A helical minibinder against a Planctomycetota phosphoesterase

The starting design is a 65-residue minibinder that lays its second and third helices across a surface made mostly of loops on its target, a phosphoesterase from Planctomycetota. All structures and changes in binding described here come from computational prediction, not laboratory measurement.

The target sequence, possibly one domain of the protein: MRLGVVSDSHGHVEVTRPAIRMLESLQVDRVVHCGDIGSIAVVELFAQWPTDFVFGNCDYDHAEFATAIERAGQTCHGAFGDLAIGDRRIALIHSDDRRRFQEAIRSGDYDLVCYGHTHVAAIERIGETLVLNPGALYRANPHSLAIVDLPTLEATIIPL

The starting binder: MSEEERELEAELREIHRENPEIRARGNLREKIEDYIDASDGLSDEQAERLIRIAQRYAEIERRRR

The predicted pose of the binder on its target:
Amino acid sequence: MRLGVVSDSHGHVEVTRPAIRMLESLQVDRVVHCGDIGSIAVVELFAQWPTDFVFGNCDYDHAEFATAIERAGQTCHGAFGDLAIGDRRIALIHSDDRRRFQEAIRSGDYDLVCYGHTHVAAIERIGETLVLNPGALYRANPHSLAIVDLPTLEATIIPL
Amino acid sequence: MSEEERELEAELREIHRENPEIRARGNLREKIEDYIDASDGLSDEQAERLIRIAQRYAEIERRRR
Repeated sequence: MRLGVVSDSHGHVEVTRPAIRMLESLQVDRVVHCGDIGSIAVVELFAQWPTDFVFGNCDYDHAEFATAIERAGQTCHGAFGDLAIGDRRIALIHSDDRRRFQEAIRSGDYDLVCYGHTHVAAIERIGETLVLNPGALYRANPHSLAIVDLPTLEATIIPL
Repeated sequence: MSEEERELEAELREIHRENPEIRARGNLREKIEDYIDASDGLSDEQAERLIRIAQRYAEIERRRR
């Protein structure tokens, strides 16, 4: 099970398309989007994978987004996703709620915590928890995404 | 606040001077995050400066852990 991790697209379809092509070539099985989705047009780009979304602080029309995501057959978790994929427990959060982000990390309840918000890619291990920011699809240098091999929890930042 | 953080805050003030309509509040981390959220309004050159500020701040935070 290879997980694709993206964040901070901010509604920009054309900067997101290279990420779609990379996810295809890497043959990911599922995708998570760590927030600041920005537009429904971006949601639609992920239709080929089971995709879990959270809202970022720049995602304003929550009901409209939730409706569009559900109509696409995808999953909207609001502010925080608590995912079970295979034998892995995954927290999905944008991290603008810094207290909730820190609590998810400190709890020890998650194998993986995926976040965004900072536009800076990072991989850290805190206790047994892997803490991952894939970087941003918009306003980053380089733009990036991440992949995670869920059985091994090996994460890789992929520059775009 | 360290000398590195004061330098970053001064660089943010330069971007703010060029974009006085952008509202950024709080500590240095929160200001950087507010500018990133408003970055559609920045020129490409201003956005590149902001990205470098964010990267340098992340390095400072990592060293403190």

Along the binder's second helix, Arg29 rests against target Arg98, Glu33 hydrogen-bonds to target His117, and Ile36 lies on target His119. Binder Asp37 hydrogen-bonds to target Asn57, and binder Asp40 to target His12 and Tyr138. Binder Ser39, Leu42, Asp44, Ala47 and Ile51 gather around target Arg139. Farther along the third helix, Gln55, Ala58 and Arg65 meet target Asn141, Val120 and Glu124, respectively. Every change is made to the binder and judged against the baseline, the best design so far.

Round 1 combines Glu33Tyr and Arg65Gln, and predicted affinity falls sharply. The tyrosine lies against target His117 and Thr118 without the glutamate's hydrogen bond, while the glutamine gives up the salt bridge to target Glu124. Binder Leu42 and Asp44 also lose their bonds to target Arg139. New bonds from binder Ser39 and Glu61 apparently cannot compensate, though neither change can be blamed alone.

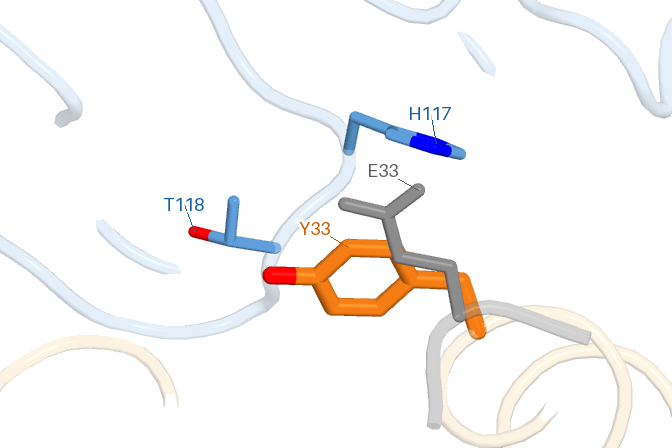
Glu33Tyr beside target His117 and Thr118, with the old side chain gray, the new one orange and target residues blue. Here and below, any dashes link polar atoms that lie close in one sampled model; a bond that most other predictions lack is treated as absent in the text.

Round 2 makes Ala47Leu, which is predicted to bind far worse. The alanine, in the third helix, sits directly against target Arg139, and with leucine the binder has no reliable placement. A likely reading is that this spot has room for a methyl group but little more.

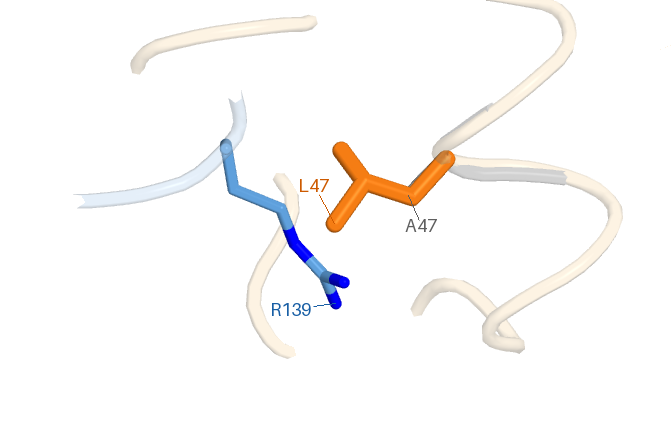
Ala47Leu laid onto the earlier design's pose, next to target Arg139.

With Glu33Arg, round 3 comes out far behind in the prediction. The carboxylate that hydrogen-bonds to target His117 gives way to a longer, positive side chain, and the bound arrangement becomes uncertain. Taken with the tyrosine variant, this suggests that the histidine is best served by a well-placed acceptor.

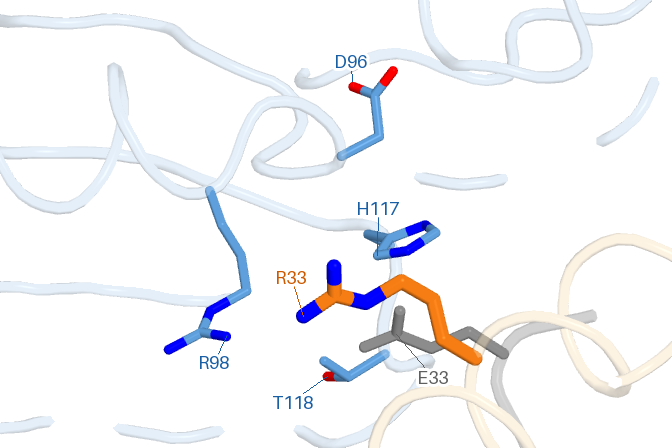
Glu33Arg among target Asp96, Arg98, His117 and Thr118.

Round 4 tries Arg29Leu, and predicted affinity falls steeply. Leucine removes a close approach of two positive charges, binder Arg29 and target Arg98, yet no dependable complex emerges. Arginines can stack their flat guanidinium groups despite their charge, so the original contact may be worth more than it costs.

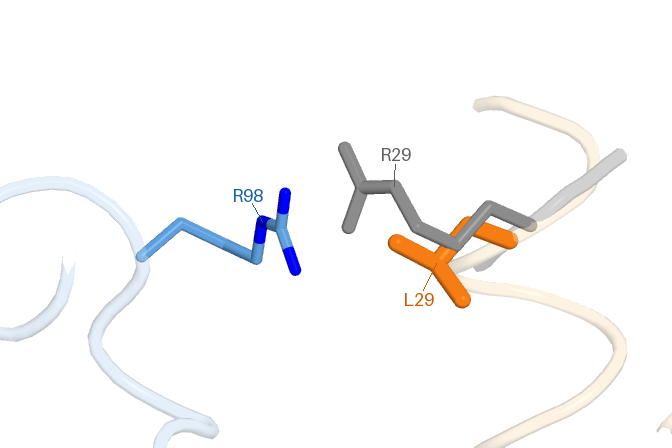
Arg29Leu beside target Arg98.

Asp37Met, in round 5, is predicted to bind much worse. The aspartate sits near the like charge of target Asp36, but it also hydrogen-bonds to target Asn57 and touches Cys58. Methionine removes the charge and leaves the binder's position unresolved, plausibly because a long, nonpolar chain fits this polar site poorly.

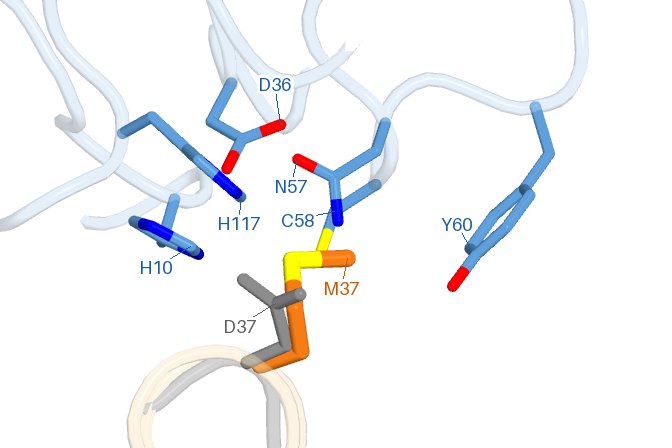
Asp37Met laid onto the earlier design's pose, near target Asp36, Asn57 and Cys58.

Round 6 pairs Glu33Ala with Asp37Asn and comes out far behind in the prediction. Asparagine keeps the aspartate's size without its charge, whereas alanine cannot make the glutamate's hydrogen bond to target His117. That loss would fit the other results at position 33, but the new contacts are uncertain and the two effects cannot be separated.

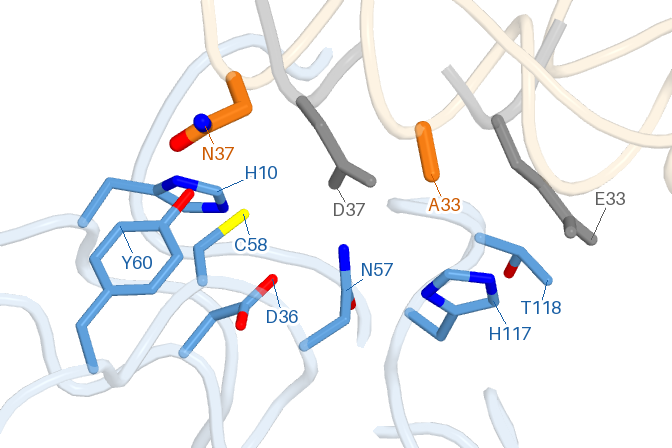
Asp37Asn and Glu33Ala, with target residues including Asp36, Asn57 and His117.

In round 7 the change is Asp40Trp, and predicted affinity falls a long way. At the end of the second helix, the aspartate hydrogen-bonds to both target His12 and Tyr138. A bulky indole is unlikely to reproduce that pair of bonds, which may be why the variant finds no convincing fit.

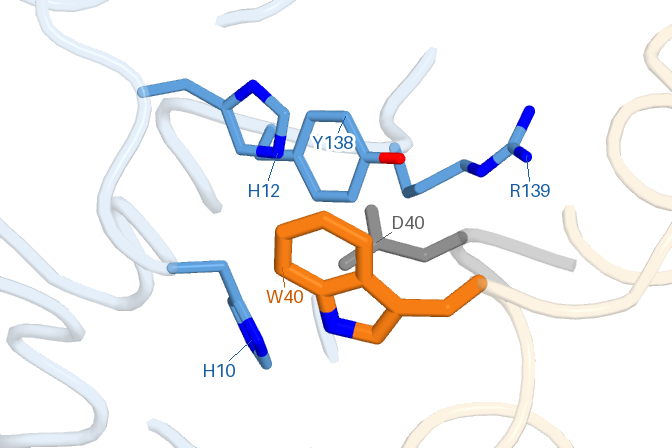
Asp40Trp among target His10, His12, Tyr138 and Arg139.

Round 8 combines Gly41Ala and Ala58Glu, and predicted affinity rises. Position 41 has no consistent contact with the target before or after, although alanine generally steadies a helix better than glycine. At position 58, the longer glutamate keeps the contact with target Val120 and extends to Thr118. Either a firmer helix or broader packing could account for the gain. Both changes enter the baseline.

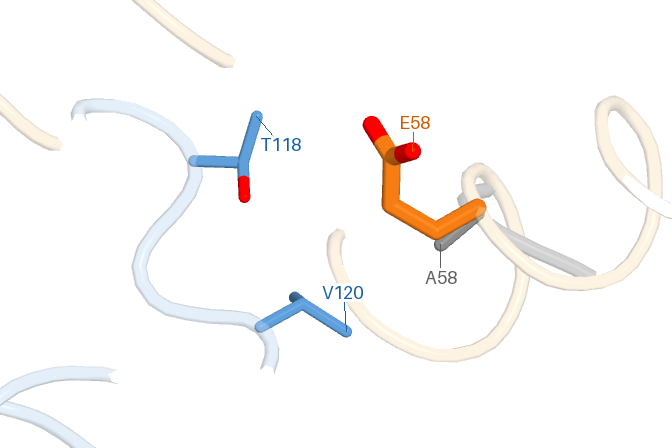
Ala58Glu beside target Thr118 and Val120.

Round 9 brings Ala47Leu together with Glu58His, and the pair is predicted to bind far worse. An imidazole ring replaces the flexible chain lying on target Thr118 and Val120, and the binder cannot be placed with confidence. Since the leucine beside target Arg139 is already damaging alone, this says little about histidine.

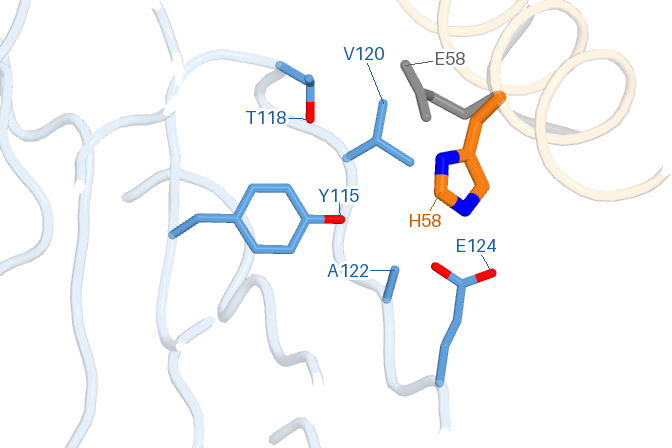
Glu58His with target residues including Thr118, Val120 and Glu124.

Arg29Asp puts round 10 far behind in the prediction. An acid facing target Arg98 could in principle turn repulsion into attraction, but no trustworthy bound structure results. With leucine also disfavored here, the arginine's reach and packing appear to matter more than simple charge matching.

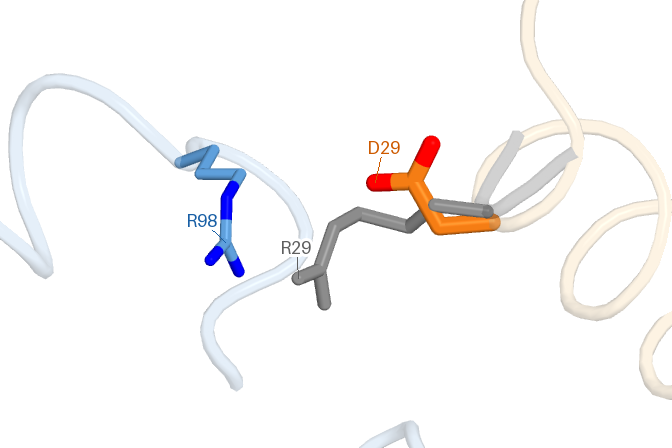
Arg29Asp laid onto the earlier design's pose, beside target Arg98.

Round 11 makes Gln55Asn, and predicted affinity falls. In the baseline, the glutamine hydrogen-bonds to the backbone of target Asn141 and also leans on target Val120. Asparagine, one methylene shorter, keeps the bond but loses the valine contact, which suggests that the extra carbon supplies useful packing.

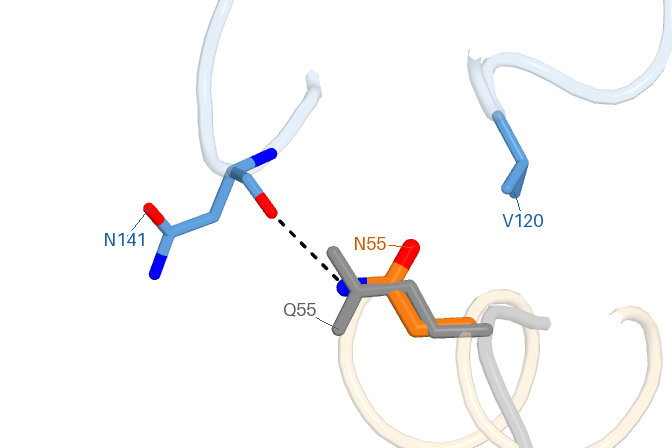
Gln55Asn with target Val120 and Asn141.

Asp37Val and Ser39Glu arrive together in round 12, and the design is predicted to bind much worse. Valine's side chain cannot hydrogen-bond to target Asn57. Glutamate adds bulk and charge where the small serine nestles against target Arg139 and bonds to it through the backbone. Either could upset the fit, and the modelled complex is too uncertain to say which.

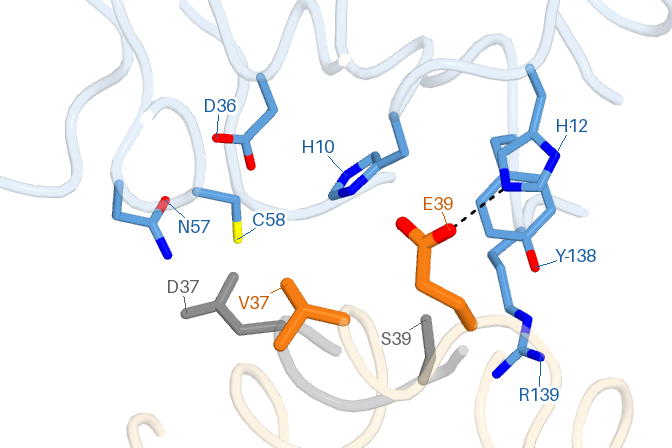
Asp37Val and Ser39Glu, with target residues including Asn57, Cys58 and Arg139.

Round 13, with Ile51Ala and Glu58Ala, comes out behind in the prediction. The isoleucine touches target Arg139 and Ala140, whereas alanine touches Ala140 and Asn141. Position 58 keeps target Val120 but no longer reaches Thr118, and binder Gln55 loses its hydrogen bond to the target backbone. The cost probably reflects thinner contact along the third helix, with each change's share unknown.

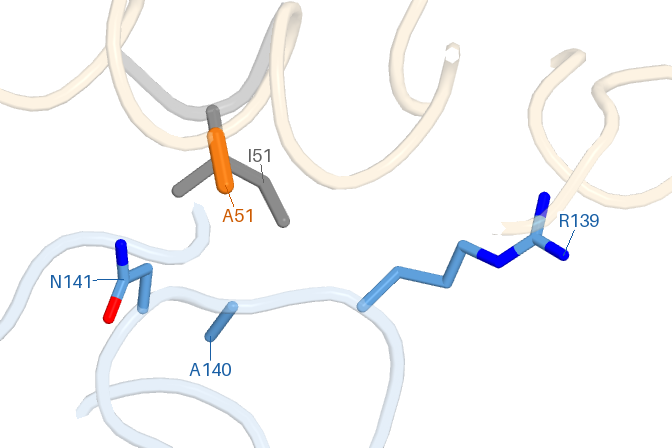
Ile51Ala beside target Arg139, Ala140 and Asn141.

Round 14 joins Gly26Ser to Ile51Leu, and predicted affinity falls sharply. The glycine lies in a binder loop with no lasting target contact, and serine could restrict that loop's shape. Leucine shifts the branch point of the side chain resting on target Arg139 and Ala140. With no secure placement for the variant, the contacts do not explain so large a drop.

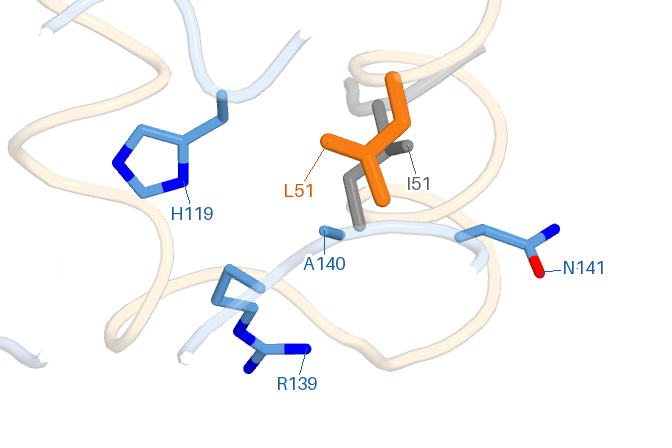
Ile51Leu among target His119, Arg139, Ala140 and Asn141.

In round 15, Ala47Gln with Arg62Gln is predicted to bind far worse. Gln47 only grazes target Arg139, and position 62 trades a faint contact with target Glu124 for one with Ala122. Binder Asp40 gains a salt bridge to Arg139, but binder Leu42 and Asp44 lose their bonds to it, and Glu58 leaves target Thr118. A larger residue at 47 may disturb the arginine's seat, consistent with the leucine result, although this pair does not isolate it.

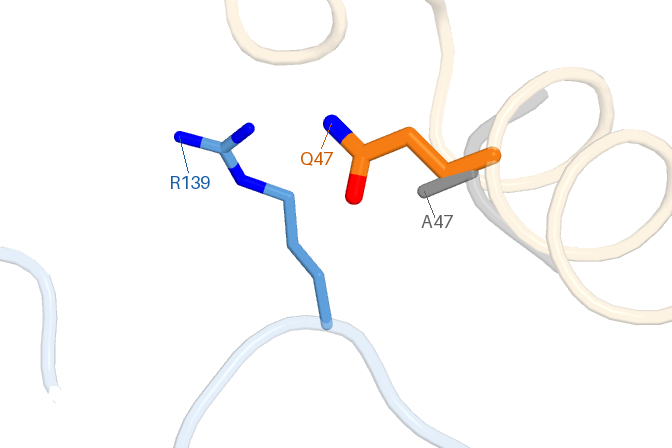
Ala47Gln next to target Arg139.

Round 16 makes Asp37Ser, which comes out ahead in the prediction. Serine retains the hydrogen bond to target Asn57 and removes the negative charge near target Asp36, while giving up contact with Cys58. A small, neutral, polar group seems to suit the site: methionine and valine lack the polarity, and the larger asparagine appears only alongside another change. The serine joins the baseline.

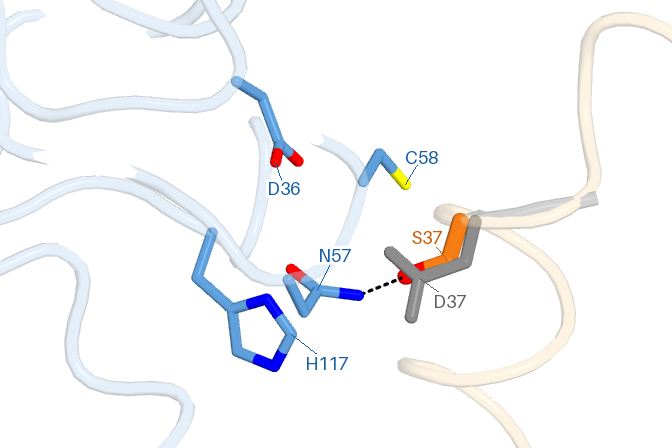
Asp37Ser among target Asp36, Asn57, Cys58 and His117.

The best design overall carries Asp37Ser, Gly41Ala and Ala58Glu. It is predicted to bind far better than the starting design, and its interface is modelled with confidence.

Its sequence: MSEEERELEAELREIHRENPEIRARGNLREKIEDYISASDALSDEQAERLIRIAQRYEEIERRRR

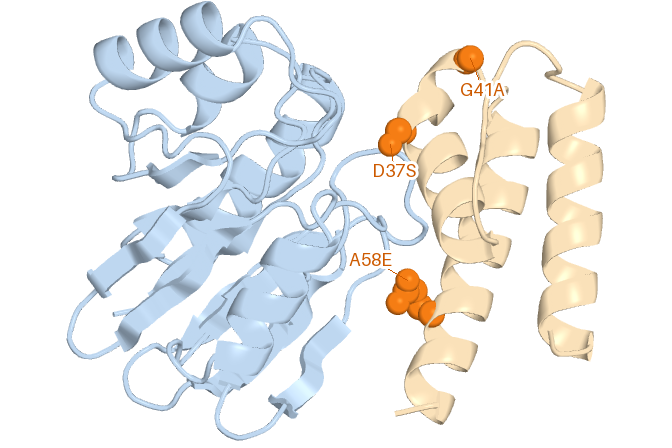
The whole final complex, with the target pale blue, the binder pale orange and the side chains that differ from the start as orange spheres.

The predictions favor a binder that cradles target Arg139, using backbone hydrogen bonds from Ser39 and Leu42, a salt bridge from Asp44, a small alanine at 47 and, less certainly, isoleucine at 51. On the second helix they favor arginine at 29 against target Arg98, glutamate at 33 for target His117, serine at 37 for target Asn57, and aspartate at 40 for target His12 and Tyr138. Toward the binder's far end, glutamine at 55 has the length to reach both target Val120 and Asn141. Glutamate at 58 also rests on Val120, though its benefit is seen only together with alanine at 41, and Arg65 keeps its salt bridge to target Glu124.

The predictions argue against added bulk at binder positions 40 and 47, a nonpolar side chain at 37, a shorter one at 55, and loss of the hydrogen bond at 33. They also advise judging like charges case by case, since the only removal they favor here keeps the residue's hydrogen bond intact.